# A helical minibinder against a protein adenylyltransferase

The target, a protein adenylyltransferase from Methanotrichaceae (possibly a single domain of it): MGTEMTGSNKEEEGSLDEILYILSKNKPVLAERYKVKSLGVFGSQVRGEARRDSDVDILVEFEETPDLFRFMDLEDDLVALLRRRVDLVTKRALKGNIGKRILSEVVEV

The starting minibinder: SRERMARLIRRVGNYEGLSRLALAYFEAAREYYAERLPGMSEEEIVRRAQRTAERFLEAEYADEAEDLAELRRFLERALAAQ

Backbone model:
Amino acid sequence: MGTEMTGSNKEEEGSLDEILYILSKNKPVLAERYKVKSLGVFGSQVRGEARRDSDVDILVEFEETPDLFRFMDLEDDLVALLRRRVDLVTKRALKGNIGKRILSEVVEV
Amino acid sequence: SRERMARLIRRVGNYEGLSRLALAYFEAAREYYAERLPGMSEEEIVRRAQRTAERFLEAEYADEAEDLAELRRFLERALAAQ
């Protein structure tokens, strides 16, 4: 298999392209509502290792740090948009070699 | 290490305070999810609430990265003991 066949061969739903499209389409509303500065996808979705039941790893950066309830509201909105479990990670929390790896692989919306 | 834990305690004030904060975030998240997602199983609500509390606390203590690894293990033990 010479050509990379993303999503359509190995994934039945929730392909990376579909996830990025949904996030891109909704980013303006999320930015306004939650003061989101940036959004990106990382982890198994980006590495092509995602299973049907994998969480979607999302990296978020805020203009202003939300309180706990706003953080959960954003997570719920993302779950509803993607119809998948979401592991929402803040860019501020990234540290060390793991943080560097995430930043090197993240696909920003 | 003891030194890393001491730094976390100084930032929070004491170990008991940190435990109470972690449990408060977990309980707030659990109540939130139970109210807003009535079709979700209790197990899924608990798992999600635990994840949310961990992520939010990690962000609050981001400048204590090494101590955050120990904090995460502590949170996992504390939440599992409920």

The site spans helices, strands and loops of the target. One helical stretch carries hydrophobic Leu68, Phe69, Phe71 and Met72, followed by acidic Asp73, Glu75 and Asp76. The strands contribute Phe62 and the run from Val86 to Thr90, with Arg92 and Lys95 just beyond.

All structures and outcomes here are computed, not measured, and come from evaluating the predicted interface. Each trial is compared with the baseline, the best design up to that point. The starting design has no reliable pose on the target, so its contacts are unknown.

## The binder's helices and connecting loops

Trial 1 changes Tyr32 to Phe in the binder's helix 2, removing a hydroxyl. The substitution is predicted to be deleterious. The variant also lacks a dependable pose, so no particular interaction can be blamed.

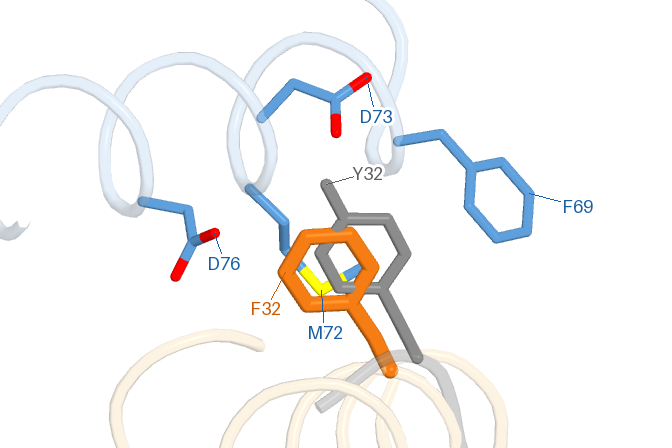
Binder Tyr32 to Phe near Phe69, Met72, Asp73 and Asp76, with the old side chain gray, the new one orange and target residues blue. Each close-up shows one of several predicted models, with close polar atoms joined by dashes; some don't hold up in repeat predictions, and the text doesn't count them.

Trial 2 combines Arg47 to Asp, a charge reversal in helix 3, with Ala62 to Asn in the loop that follows. Predicted affinity falls. The placement stays uncertain, and the two effects cannot be separated.

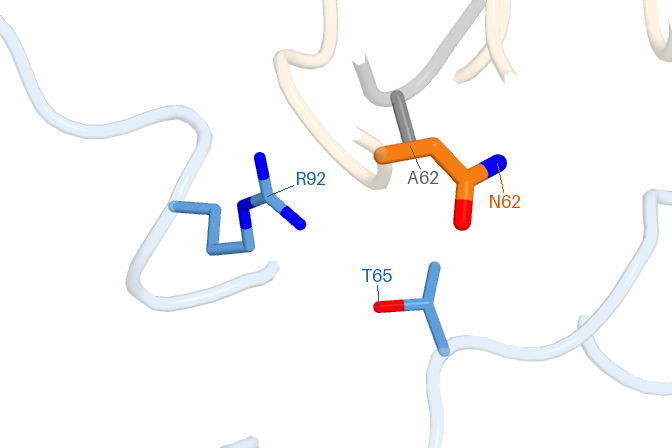
Ala62 to Asn near target Thr65 and Arg92, with the old binder laid onto the new pose.

Trial 3 changes Ala62 to Trp alone, putting a bulky ring into that loop. The modelled interaction gets weaker. The added hydrophobic surface does not settle the binder onto the target, and the cause of the decline is unclear.

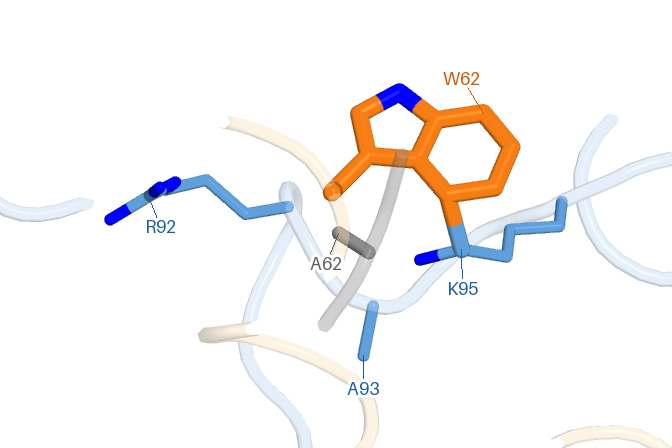
Ala62 to Trp near target Arg92, Ala93 and Lys95.

In trial 4, Arg48 to Met removes a positive charge from helix 3, while Ala65 to Arg adds one to helix 4. The pair is predicted to be deleterious, again with no trustworthy pose to interpret.

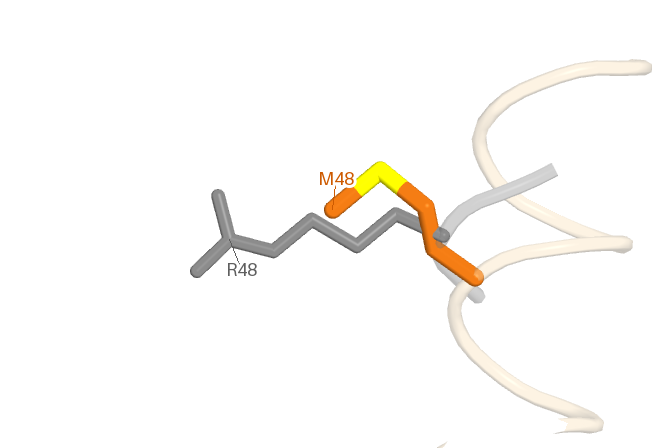
Arg48 to Met, with the old binder laid onto the new pose and no target residue close enough to draw.

Trial 5 makes two hydrophobic positions polar: Tyr33 to Asn in helix 2 and Leu37 to Arg in the next loop. Predicted affinity drops. The complex remains too poorly defined to show why.

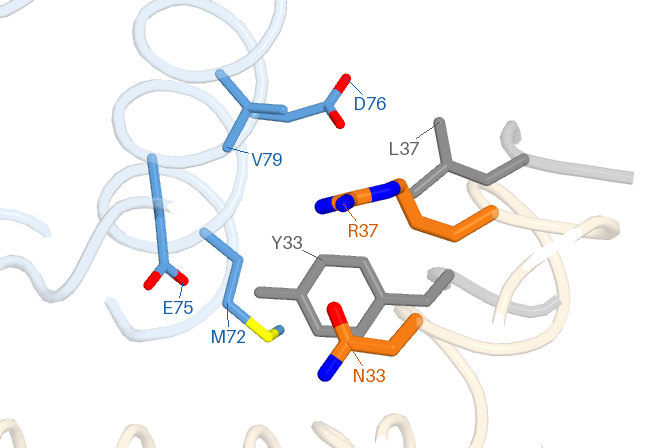
Tyr33 to Asn and Leu37 to Arg near target Met72, Glu75, Asp76 and Val79.

Trial 6 changes the same loop residue, Leu37, to Tyr. This substitution is predicted to be beneficial, and it enters the baseline. The binder now has a credible pose, in which Tyr37 hydrogen-bonds to target Asp76. Tyrosine retains much of leucine's hydrophobic character while offering a donor to the carboxylate, which may help locate this edge of the interface.

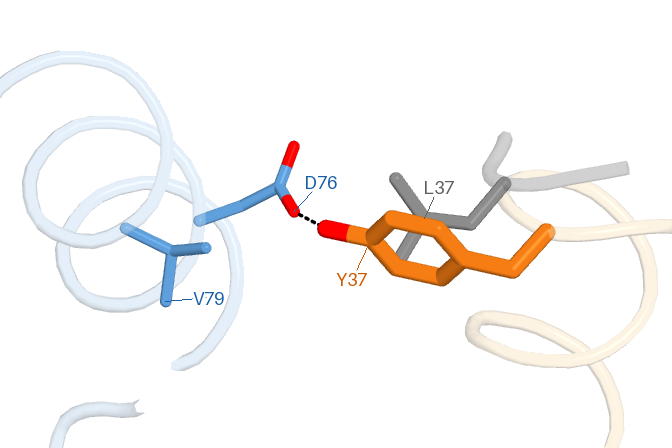
Leu37 to Tyr beside target Asp76 and Val79.

## Helix 3 and its neighbors

Trial 7 changes Thr52 to Ser in helix 3, where the threonine rests against target Met72 and hydrogen-bonds to Glu75. The modelled interaction gets stronger, and Ser52 is carried forward. Serine makes the same contacts, so they do not explain the gain. Losing the branching methyl group may ease the fit or favor the helix.

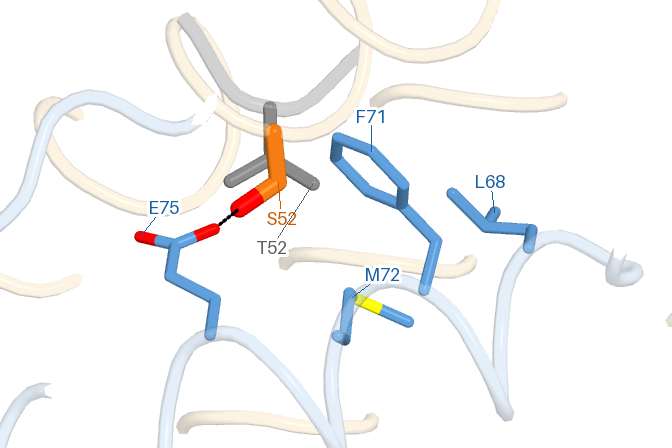
Thr52 to Ser among target Leu68, Phe71, Met72 and Glu75.

Trial 8 changes Arg55 to Glu. This helix 3 arginine lies against target Phe71 and Val89 and forms a salt bridge with Asp87. Predicted affinity falls sharply, and the pose is no longer reliable. Arginine probably suits this mixed surface because its long stem covers hydrophobic groups while its tip pairs with the acid. Glutamate is shorter and would repel Asp87.

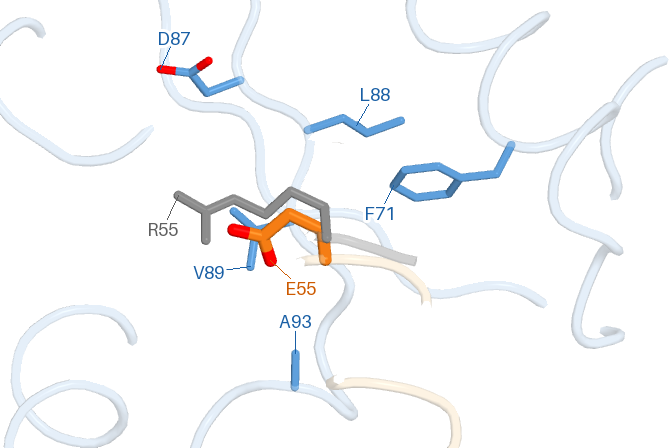
Arg55 to Glu near target Phe71, Asp87, Leu88, Val89 and Ala93.

Trial 9 combines Met5 to Ser in helix 1, Ala29 to Ser in helix 2 and Glu58 to Met in helix 3. Met5 has no persistent target contact, Ala29 sits against Met72, and Glu58 only grazes Ala93. The set is predicted to be strongly deleterious, leaving the placement uncertain. A hydroxyl at position 29 may be unwelcome beside the methionine, but no substitution is tested separately.

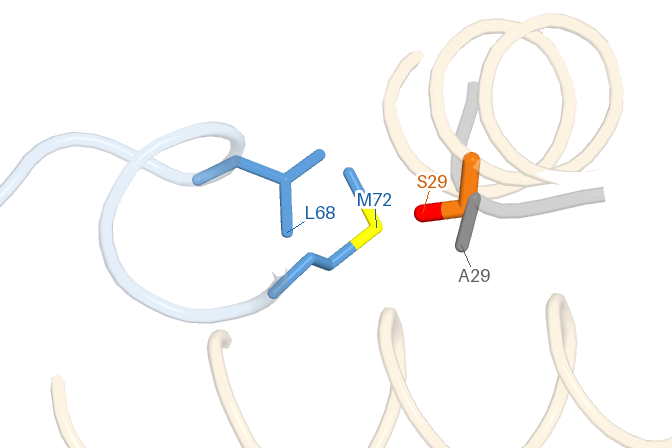
Ala29 to Ser near target Leu68 and Met72.

Trial 10 changes Arg51 to Ala, shortening a helix 3 side chain that forms salt bridges with target Asp55 and Asp87 and also leans on the latter. The modelled interaction becomes much weaker, and the defined pose disappears. Alanine brings no opposing charge, so the loss suggests that these aspartates need a positive partner, beyond mere freedom from repulsion.

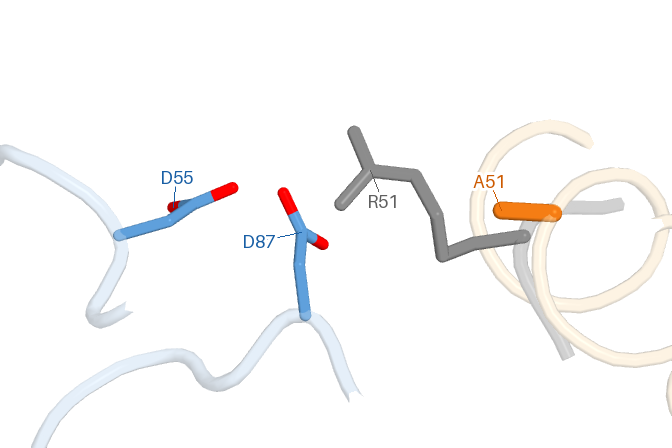
Arg51 to Ala opposite target Asp55 and Asp87.

## Helices 2 and 4 and the flanking loops

Trial 11 pairs Leu21 to Lys in helix 2 with Ala65 to Pro in helix 4. Neither original residue touches the target consistently. Predicted affinity rises greatly, and both substitutions join the baseline. The new residues make no lasting target contact either, so direct interactions do not account for the result. Proline can stiffen the start of a helix and lysine favors solvent exposure, so an effect on the binder's own fold is possible, though neither can take the credit alone.

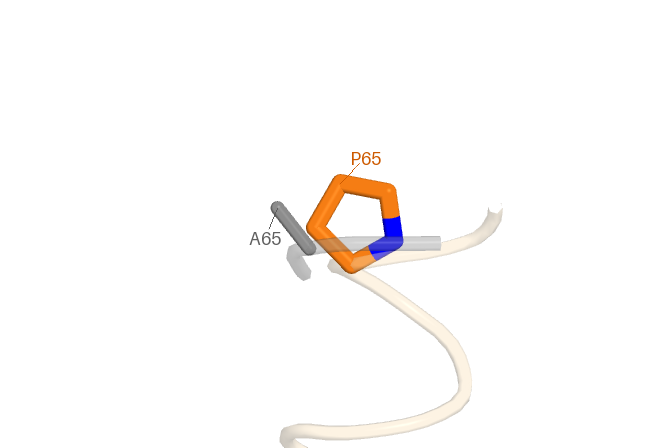
Ala65 to Pro, with no target residue near enough to draw.

Trial 12 changes Tyr25 to Gln in helix 2, where the ring lies against target Leu68. The substitution is predicted to be highly deleterious, and the binder loses its settled position. A flexible polar amide is probably a poor replacement for a broad aromatic face over leucine.

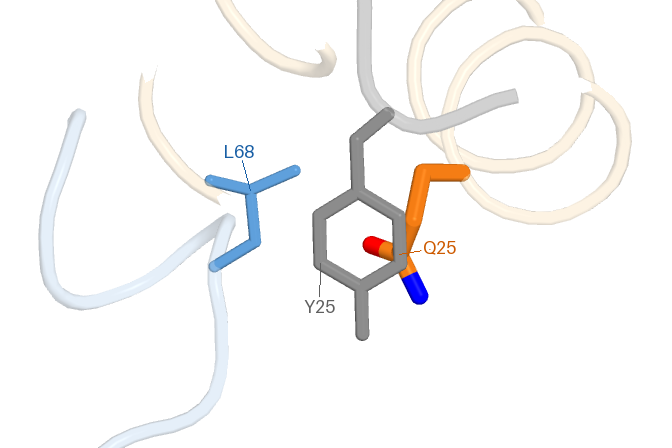
Tyr25 to Gln beside target Leu68.

Trial 13 combines Tyr32 to Asn, Tyr37 to Arg and Ala62 to Gln. Tyr32 covers target Met72 and hydrogen-bonds to Asp73 and Asp76, while Tyr37 both touches and hydrogen-bonds to Asp76. Ala62 contacts Arg92, and its backbone hydrogen-bonds to Lys95. Predicted affinity falls steeply, with no dependable pose remaining. Removing both rings may cost packing that even an arginine near Asp76 cannot repay, although Gln62 could also contribute.

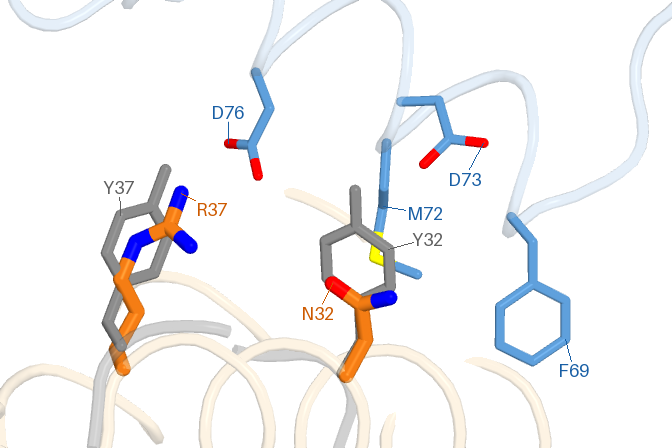
Tyr32 to Asn and Tyr37 to Arg near target Phe69, Met72, Asp73 and Asp76, with the variant laid onto the earlier design's pose.

Trial 14 changes Ala59 to Gly in helix 3 and Ala62 to Gly in the adjoining loop. Ala59 touches target Thr90 and Arg92, with a backbone hydrogen bond to the latter, and Ala62 meets Arg92 and Lys95 as before. The modelled interaction gets far weaker, and the pose becomes doubtful. Glycine can still make backbone hydrogen bonds, so lost methyl packing and a looser chain are likelier causes.

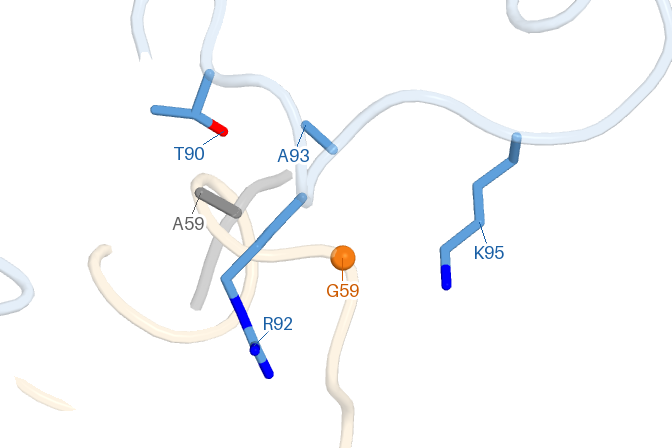
Ala59 to Gly near target Thr90, Arg92, Ala93 and Lys95.

Trial 15 combines Tyr25 to Gln with Tyr32 to Phe, altering the residue over target Leu68 and the one spanning Met72, Asp73 and Asp76. The pair is predicted to be strongly deleterious and yields no convincing pose. Gln25 alone has a similar effect in trial 12, so this says little about Phe32.

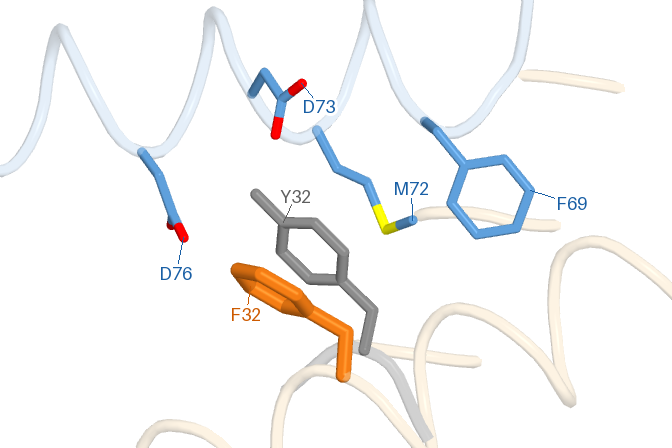
Tyr32 to Phe near target Phe69, Met72, Asp73 and Asp76, with the variant laid onto the earlier design's pose.

## Helix 1 and the faces of helices 2 and 3

Trial 16 combines Tyr15 to Arg in helix 1, Ala59 to Leu in helix 3 and Phe74 to His in helix 4. Only Ala59 has regular target contacts, with Thr90 and Arg92. Predicted affinity rises, and all three substitutions pass into the baseline.

Leu59 gives up the backbone hydrogen bond to Arg92 but still packs against Thr90 and Arg92, and now reaches target Phe62, Thr65 and Pro66. Binder Phe56 also gains contact with Pro66, while Arg15 and His74 form no steady contacts. Leucine plausibly fills space that alanine leaves empty, consistent with the glycine result, but its contribution is not isolated.

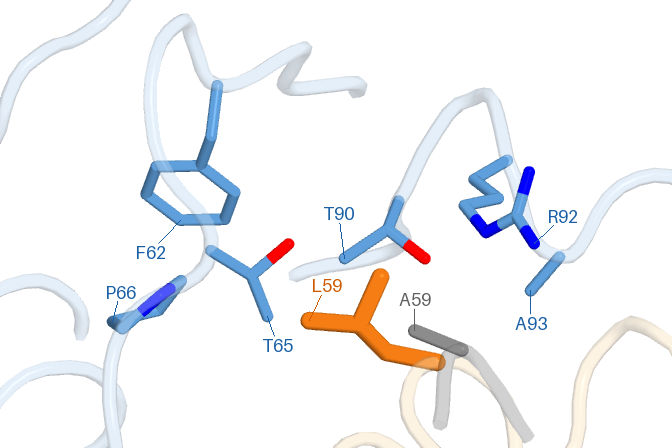
Ala59 to Leu among target Phe62, Thr65, Pro66, Thr90, Arg92 and Ala93.

Trial 17 changes Met5 to Leu in helix 1, where the methionine now contacts target Phe69. The substitution is predicted to be neutral and is not retained. Leucine also meets Phe69, suggesting that either hydrophobic side chain serves. Elsewhere, binder Arg36 stops packing against Asp76, with no evident net cost.

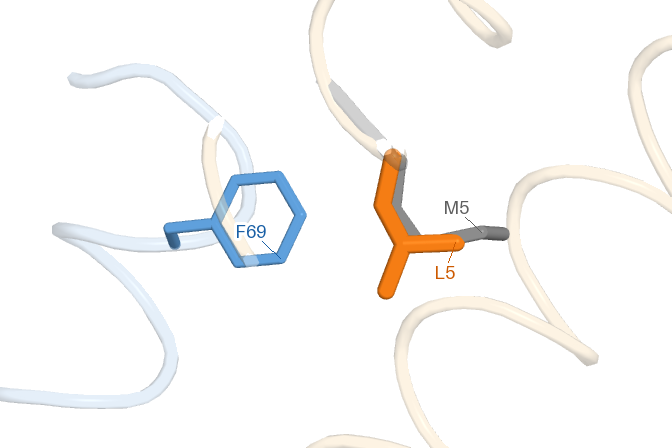
Met5 to Leu beside target Phe69.

Trial 18 changes Gln50 to Glu, at a helix 3 position without sustained target contact. Predicted affinity is essentially unchanged, and the baseline keeps Gln50. Glutamate also stays clear of the target, which probably explains why its charge is tolerated here but not at position 55.

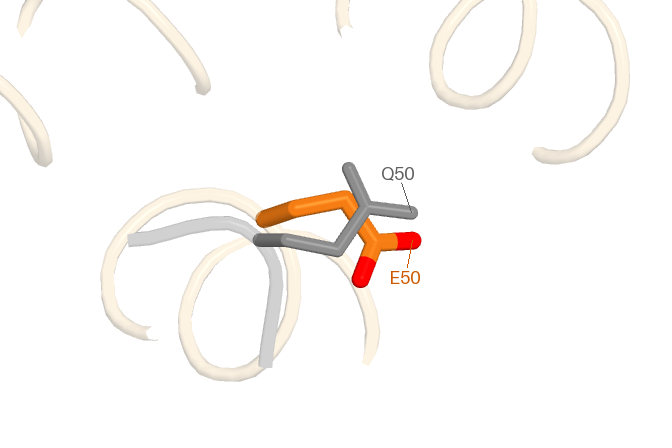
Gln50 to Glu, with no target residue close enough to draw.

Trial 19 changes Tyr32 to Phe alone. In this baseline, the tyrosine lies on target Met72 and hydrogen-bonds to Asp73. The modelled interaction stays about as strong, and Tyr32 remains.

Phe32 loses the hydrogen bond but packs against Met72 and Asp73. Binder Arg36 gains a salt bridge to Asp73 while losing its packing on Asp76, which may compensate. The hydroxyl therefore seems dispensable in this setting, although the same substitution is predicted to be deleterious in the poorly placed starting design.

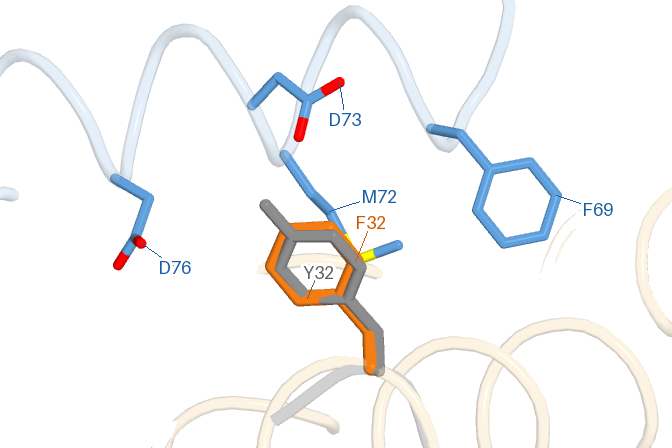
Tyr32 to Phe among target Phe69, Met72, Asp73 and Asp76.

## The assembled interface

The best design overall is the baseline from trial 16: SRERMARLIRRVGNREGLSRKALAYFEAAREYYAERYPGMSEEEIVRRAQRSAERFLELEYADEPEDLAELRRHLERALAAQ

It carries Tyr15 to Arg, Leu21 to Lys, Leu37 to Tyr, Thr52 to Ser, Ala59 to Leu, Ala65 to Pro and Phe74 to His. Its modelled interaction is far stronger than that of the start, and its pose is predicted with confidence.

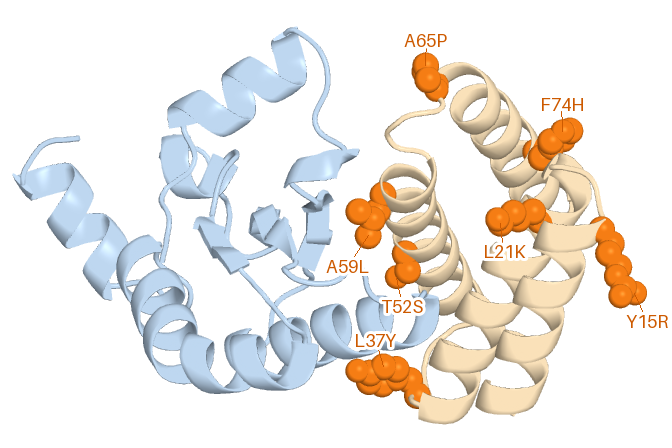
The final complex, with the target pale blue, the binder pale orange and side chains that differ from the start as orange spheres.

## What the target asks of a binder

The predictions favor hydrophobic cover over the target's exposed helix. Binder Tyr25 and Phe56 meet Leu68, while Ala29, Tyr32 and Tyr33 surround Met72. Met5, Ala6, Ile9 and Ala28 gather around Phe69. Position 5 accepts leucine, and position 32 accepts phenylalanine in the developed interface. Leucine at 59 appears to suit the recess by target Phe62 and Pro66.

Facing the target's acids, the predictions favor positive charges and hydrogen-bond donors. Binder Arg51 pairs with Asp55 and Asp87, and Arg55 with Asp87. Tyr37 hydrogen-bonds to Asp76, and the small Ser52 to Glu75. Binder Arg2, Arg36, Arg48 and Asp63 add salt bridges whose individual worth is untested. Away from the contact surface, Lys21 and Pro65 are favored as a pair.

The predictions argue against an acid at position 55, alanine at 51 and glutamine in place of the ring at 25. With less certainty about the individual culprits, they also disfavor paired glycines at 59 and 62 and combinations that replace the residues around target Met72 with small polar ones.